The target is a DUF86 domain-containing protein from Archaea.

Target sequence: MDGNRITRYRQKISVIEKRRENIKIWIDEEDEKSVLAVYKSYQELIESFTDIFAMIVKDMNELVEDDYTNIEKLRERGILSEEQEGLMKEANGLRNRLVHEYNGLERETAVNSIRRINSKLDKVLEKVKKWIKNRSKG

Starting minibinder sequence: SRVAKVIADFIQIVAEAYRLTPEEAEELRREFLAKHGPRFLRLPKLTPKDIDAVFSAIMKHGAALAARLRRRRAR

Structure prediction before any mutation:
Amino acid sequence: MDGNRITRYRQKISVIEKRRENIKIWIDEEDEKSVLAVYKSYQELIESFTDIFAMIVKDMNELVEDDYTNIEKLRERGILSEEQEGLMKEANGLRNRLVHEYNGLERETAVNSIRRINSKLDKVLEKVKKWIKNRSKG
Amino acid sequence: SRVAKVIADFIQIVAEAYRLTPEEAEELRREFLAKHGPRFLRLPKLTPKDIDAVFSAIMKHGAALAARLRRRRAR
């Protein structure tokens, strides 16, 4: 894997780390600005993960497809556990539901789900970092 | 009710994750409620722990339903 590709992965990881921290800072604030900032941070957080997953699928010489299918491929290749596959599908589904104008989630449900998902993402991020490190040796 | 809305929202999230049709999503809802409905629908509010339990259970039922549907199509 060349240096430009590694830099692209690291840029996405940096977004993930920043957005996870922003969510921790604001998740317990009840004002509308903080809730919207959490929603935006969460959307960018999950997008960065799904972008990384698509990059991994391409770097494994497999067809890049939709986000849910790419998550499944990572589990099939042993990069994600079955539990982590479920977590990432849940996370992606929540992101898609948050942007739905007419059927948006109730605030309490969304905030609680974001808090729970955010607390579990560091183990997924560790799996991603490990995979990238192993590929950079070759 | 508020609990029913949470369940409905989570059914939609899980149905999307497993690419279920509206009819299959209704099957998921029925299976979840048959097993867990008495526990959750009587509550005036779900605690954070209850919300986790609901979502985990719906995910588990969704995965099982998706697996059954794949076996039918593989024939």
């Amino acid at each position: 894997m060349d240096g430009n590709r590694i830099t692209r992965y690291r840029q996405k990881i940096s977004v993930i780390e920043k957005r996870r921290e922003n969510i921790k800072i604001w998740i317990d604030e009840e004002d509308e600005k903080s809730v919207l900032a959490v929603y935006k941070s969460y959307q960018e957080l999950i997008e960065s993960f799904t972008d990384i997953f698509a990059m991994i699928v391409k770097d494994m010489n497999e067809l890049v497809e939709d986000d849910y299918t790419n998550i499944e491929k990572l589990r099939e290749r042993g990069i994600l556990s079955e539990e982590q596959e479920g977590l990432m599908k849940e996370a992606n589904g929540l992101r898609n539901r948050l942007v739905h104008e007419y059927n948006g989630l109730e605030r309490e449900t969304a905030v609680n789900s974001i808090r729970r998902i955010n607390s579990k993402l560091d183990k997924v991020l560790e799996k991603v970092k490990k995979w990238i490190k192993n590929r950079s040796k070759g | 009710s508020r609990v029913a809305k949470v369940i409905a929202d989570f059914i939609q999230i899980v149905a999307e994750a497993y690419r279920l049709t509206p009819e299959e999503a209704e099957e998921l809802r029925r299976e979840f409620l048959a097993k867990h409905g008495p526990r959750f629908l009587r509550l005036p509010k779900l605690t954070p722990k209850d919300i986790d339990a609901v979502f985990s259970a719906i995910m588990k039922h969704g995965a099982a339903l998706a697996a059954r549907l794949r076996r039918r199509r593989a024939r």

All structures, and all verdicts on whether a mutation helps or harms binding, are computed rather than measured.

## Candidate 1

R2M/F10S ranks lower than the starting design. Binder R2 forms salt bridges with target E106 and E108, while binder F10 rests against target T109. Methionine removes the charge and serine most of the packing surface, and the model no longer places the binder reliably. Either loss could be responsible.

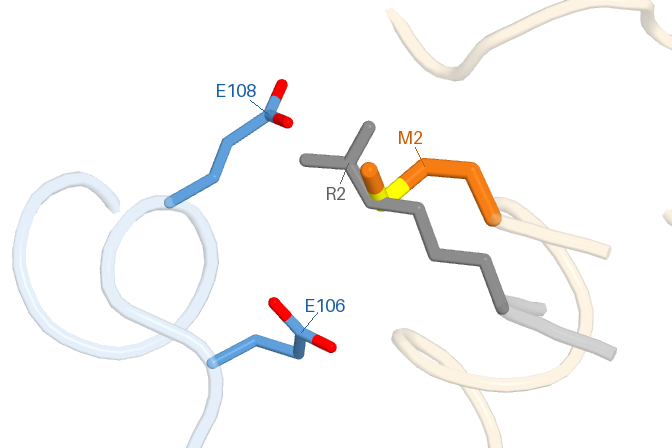
R2M beside target E106 and E108, with the old side chain in gray, the new one in orange and target residues in blue. Throughout, dashed lines are the polar contacts of just the one model drawn; the text goes by what most predictions agree on, which may be fewer bonds.

## Candidate 2

With A17Y/K45R, predicted binding is reduced. A17, in the binder's first helix, sits against target Y68 and K89, whereas the binder's loop residue K45 has no lasting contact. The mutant's placement is uncertain, but a tyrosine ring may be too large for the space that alanine occupies.

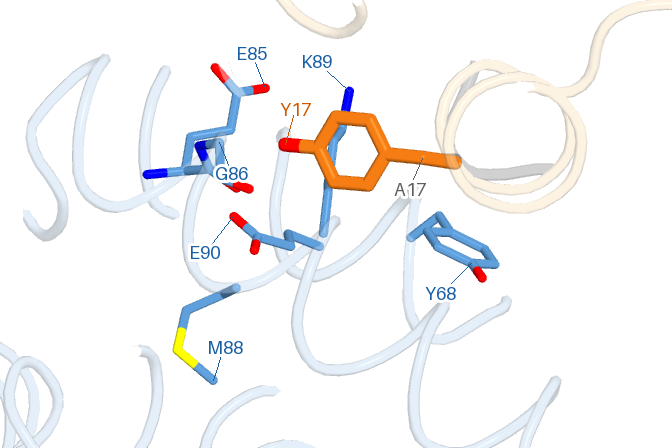
A17Y laid onto the earlier pose, near target Y68, K89 and E90.

## Candidate 3

R19Y/P48H is less likely to bind, by the model. Binder R19, in a loop, hydrogen-bonds to target T69 and pairs with E72; binder P48, in the third helix, only grazes target N112. No dependable complex emerges. Losing the arginine's charge is a plausible cause, although the two mutations are not separated.

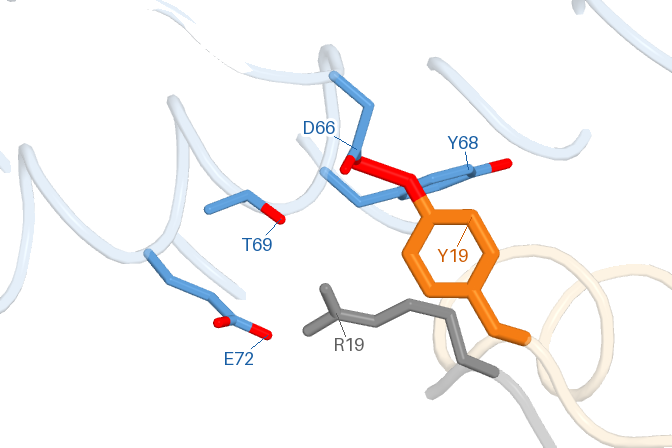
R19Y with target D66, Y68, T69 and E72.

## Candidate 4

The single mutation K5R is predicted to bind worse. Binder K5, in the first helix, lies near the like charge of target R97. Arginine keeps that charge on a bulkier group and may aggravate the repulsion, but the resulting structure is too uncertain to show this.

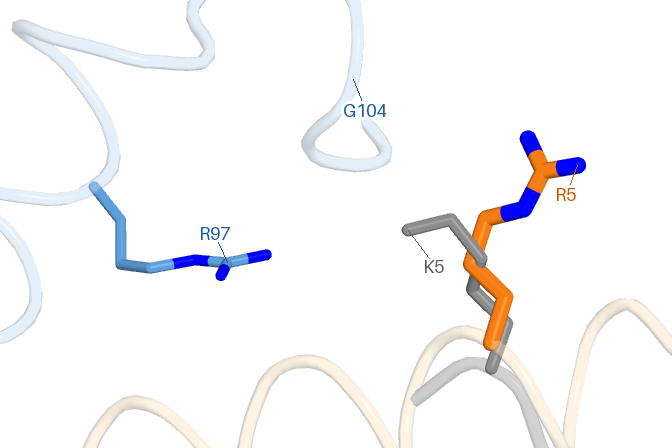
K5R near target R97 and G104.

## Candidate 5

V6A/E16D ranks higher and becomes the running best. Both mutations shorten side chains in the binder's first helix. V6 brushes target E106 and T109, and A6 retains only the light touch on T109. Binder E16 hydrogen-bonds to target Y68 and N96, whereas D16 scarcely reaches Y68. The salt bridge from binder R2 to target E106 also disappears. These losses do not explain the improvement.

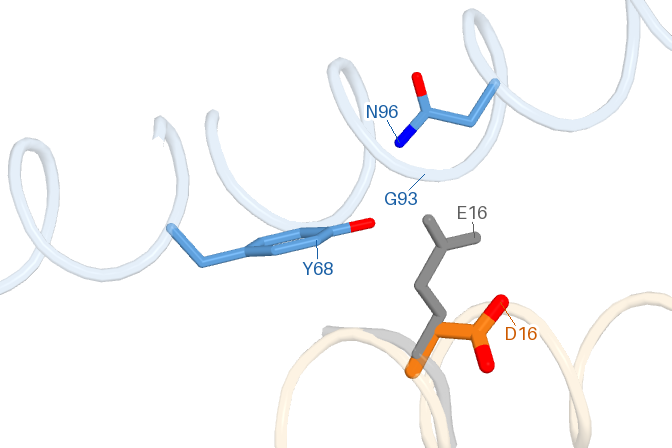
E16D with target Y68, G93 and N96.

## Candidate 6

The modelled interface deteriorates with F10Y/S56D. Binder Y10 lies against target T109 as phenylalanine does, and binder position 56, previously without a steady partner, gains a salt bridge to target R116. Further contacts form with target T109 and Y68, while binder I13 loses its packing against target R97. The cause is unclear, and an added salt bridge evidently does not guarantee a better prediction.

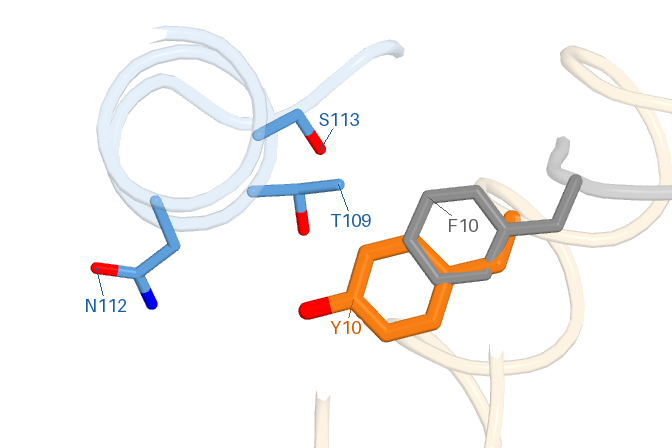
F10Y beside target T109, N112 and S113.

## Candidate 7

A17G/D52S ranks far lower than the running best. Glycine removes the methyl group that binder A17 sets against target Y68 and K89, and it generally destabilizes helices. Serine removes the charge through which D52, in the binder's third helix, pairs with target R116 and K120. Both may contribute to the model's failure to settle on a binding mode.

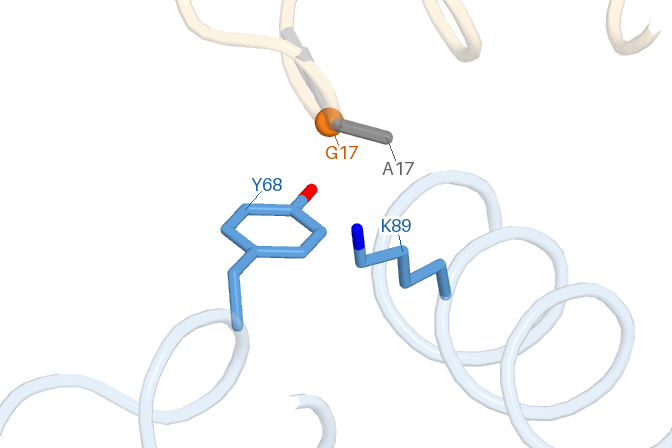
A17G superimposed on the earlier pose, with target Y68 and K89.

## Candidate 8

P48R/D52S reduces predicted binding. In the running best, binder P48 lightly touches target N112 and R116, near the salt bridges of binder D52. The mutations add a positive charge and remove a negative one opposite a basic stretch of the target, which may be why no reliable complex is found.

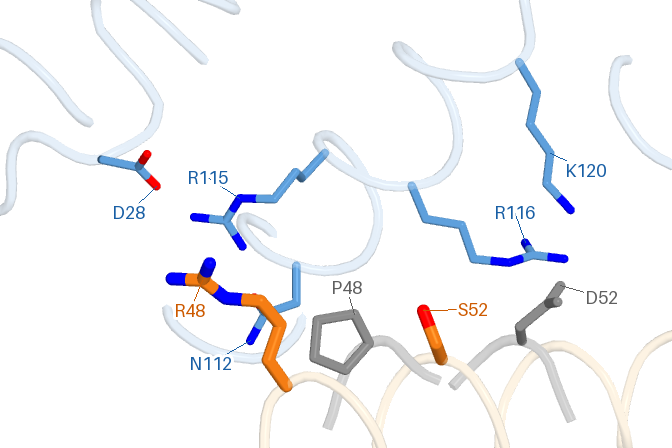
P48R and D52S with target N112, R115, R116 and K120.

## Candidate 9

By the model, I51M is less likely to bind. I51, in the binder's third helix, nestles against target N112 and R116. Methionine is also hydrophobic, but it is longer and more flexible, so the compact, branched shape may matter here. Its own contacts cannot be assigned with confidence.

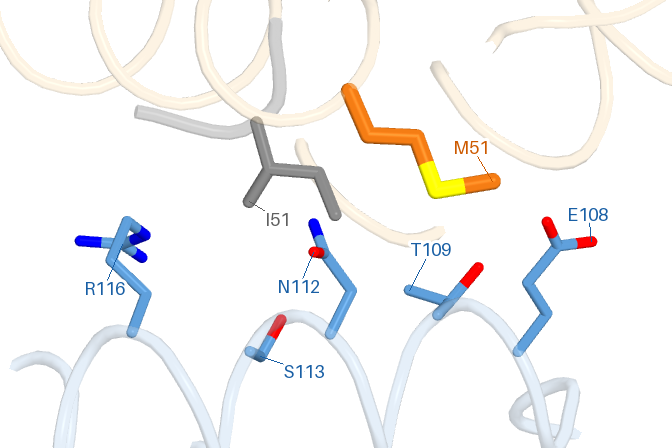
I51M among target T109, N112, S113 and R116.

## Candidate 10

A17L is predicted to bind far worse. Binder A17 fits against target Y68 and K89, and with leucine the binder has no well-defined placement. Because leucine is readily accommodated in helices, crowding is a likelier explanation than damage to the fold. This single mutation shows that position 17 is sensitive in its own right.

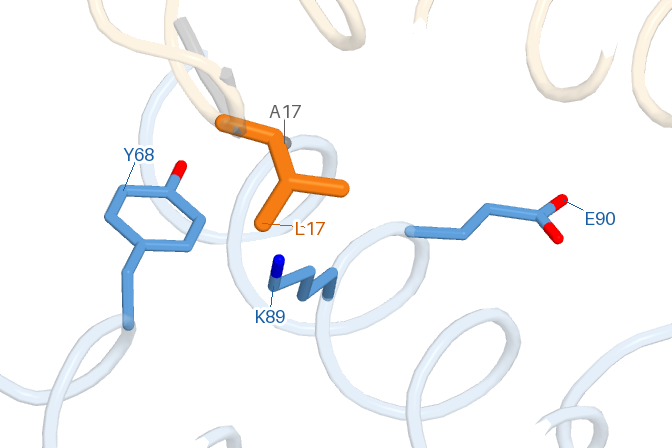
A17L laid onto the earlier pose, beside target Y68, K89 and E90.

## Candidate 11

A17G/K45R ranks lower. Binder K45 only skims target E108, and arginine preserves its charge, whereas glycine again removes the side chain facing target Y68 and K89. The new contacts are uncertain. Position 17 is the likelier source of the decline, although glycine is not tested there alone.

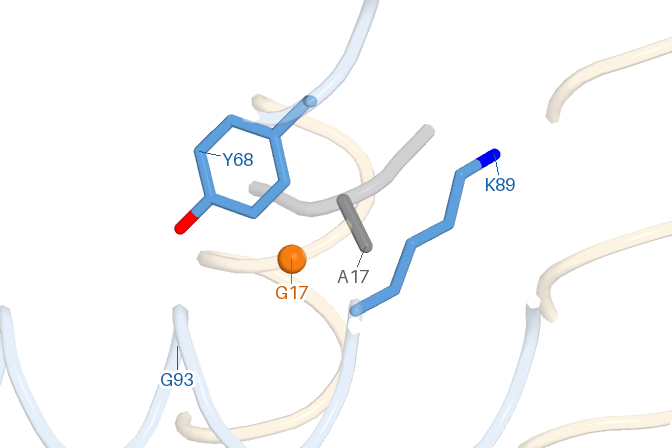
A17G with target Y68, K89 and G93.

## Candidate 12

With F10H/D16E, predicted binding is improved, and both mutations are carried forward alongside V6A. Where binder F10 lies against target T109, H10 contacts and hydrogen-bonds to target E90. The restored binder E16 recovers its hydrogen bonds to target Y68 and N96. In the third helix, binder S56 gains a hydrogen bond to target R116, and binder M59 replaces F55 against target E90. A polar ring may suit the surroundings of that glutamate, but neither mutation can be credited alone.

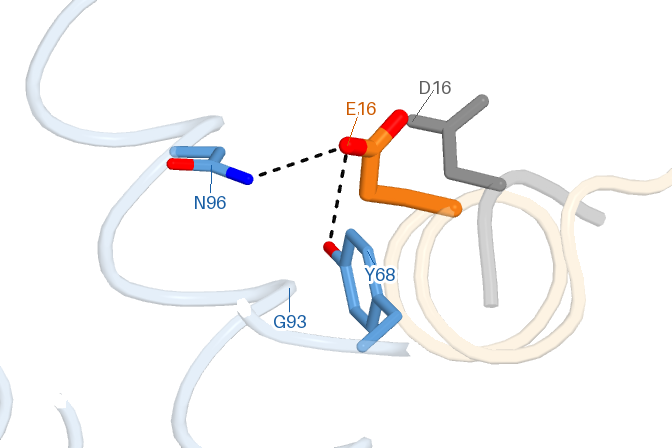
D16E beside target Y68, G93 and N96.

## Candidate 13

The modelled interface improves with P48R/F55H, giving a new running best. Binder F55 leans on target R116; H55 keeps that contact, also meets target E90, and hydrogen-bonds to both. Histidine can donate and accept hydrogen bonds, which plausibly suits a site between opposite charges. Binder H10 shifts from target E90 to T109, binder D9 gains a hydrogen bond to T109, and binder I13 trades target R97 for L105.

Binder position 48, previously out of steady contact, now puts a positive charge near target R115. The contacts therefore point to F55H as the helpful mutation, though it is not isolated.

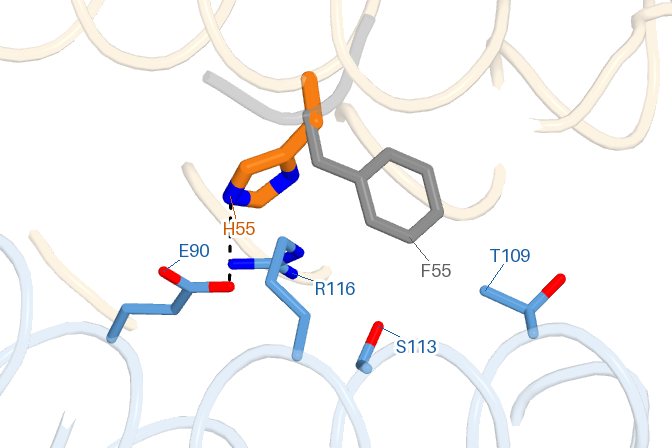
F55H with target E90, T109, S113 and R116.

## Candidate 14

Predicted binding is greatly reduced by R2Y/D9K. Binder R2 is by now marginal, just reaching target E108. Binder D9, however, lies against target L105 and T109 and hydrogen-bonds to T109 and the backbone of E106. Lysine is longer and cannot accept hydrogen bonds as a carboxylate does, which may explain why the model finds no convincing complex.

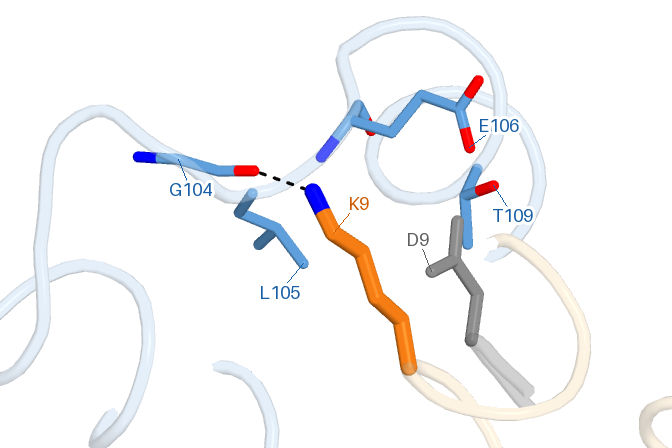
D9K near target G104, L105, E106 and T109.

## Candidate 15

D9T/A17R ranks far lower. Binder T9 keeps the aspartate's packing and its bond to the target E106 backbone, but loses the hydrogen bond to T109. Binder R17 meets target G86 and E90, where alanine meets K89 and E90. Binder R2 and K5 gain contacts along the target loop from N103 to E106, while binder I13, E16 and Y18 lose contacts with target L105, Y68 and K89, respectively. This pattern suggests that the first helix shifts, perhaps to accommodate arginine.

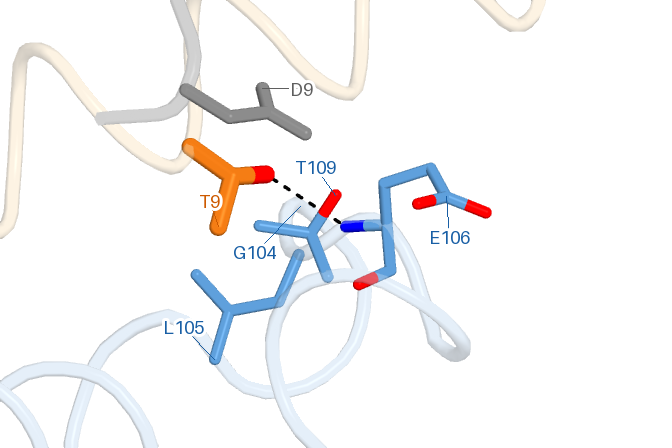
D9T with target G104, L105, E106 and T109.

## Candidate 16

E16D alone is predicted to bind far better and becomes the running best. In this background, binder E16 no longer makes its earlier side-chain hydrogen bonds; it rests on target G93 and bonds to Y68 through its own backbone. D16 keeps both interactions and adds a salt bridge to target R97, although binder M59 leaves target E90.

The shorter side chain appears to position the charge better. The same aspartate forms no such bridge in candidate 5, and candidate 12 improves while replacing it, so its value probably depends on the surrounding residues.

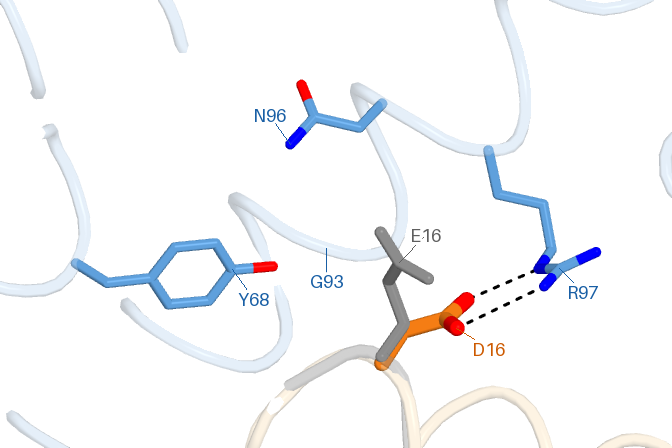
E16D among target Y68, G93, N96 and R97.

## Candidate 17

R19P is much less likely to bind, by the model. Binder R19 now pairs with target D66 and lies against Y68. Proline removes the charge and the long side chain while constraining the loop backbone. Any of these effects could underlie the loss of a reliably placed complex.

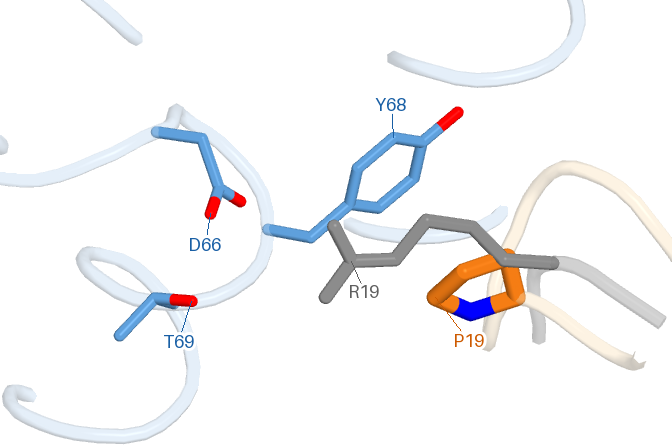
R19P beside target D66, Y68 and T69.

## The resulting design

The best design overall is candidate 16, which carries V6A/F10H/E16D/P48R/F55H. It ranks far higher than the starting design, and its interface is predicted with confidence.

Final sequence: SRVAKAIADHIQIVADAYRLTPEEAEELRREFLAKHGPRFLRLPKLTRKDIDAVHSAIMKHGAALAARLRRRRAR

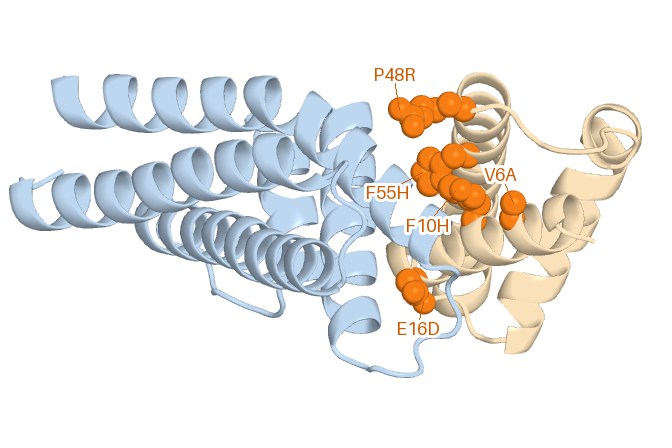
The final complex, with the target in pale blue, the binder in pale orange and side chains that differ from the start as orange spheres.

The predictions favor an interface carried mainly by the binder's first helix, with short acidic side chains at positions 9 and 16. Binder D9 engages target T109 and the E106 backbone, and binder D16 pairs with target R97. Between them, binder I13 supplies hydrophobic packing against target L105 and E90. Alanine is favored at position 17, against target K89 and E90, and arginine at position 19, facing target D66 and Y68. Histidines at binder positions 10 and 55, each introduced with another mutation, provide polar rings, the first against target T109 and the second linking target E90 and R116.

The predictions disfavor enlarging binder position 17 or placing proline at 19, and even the conservative K5R and I51M rank lower in the backgrounds tested. With less certainty, because the mutations come in pairs, they also argue against glycine at position 17 and against removing the negative charge at position 9 or 52.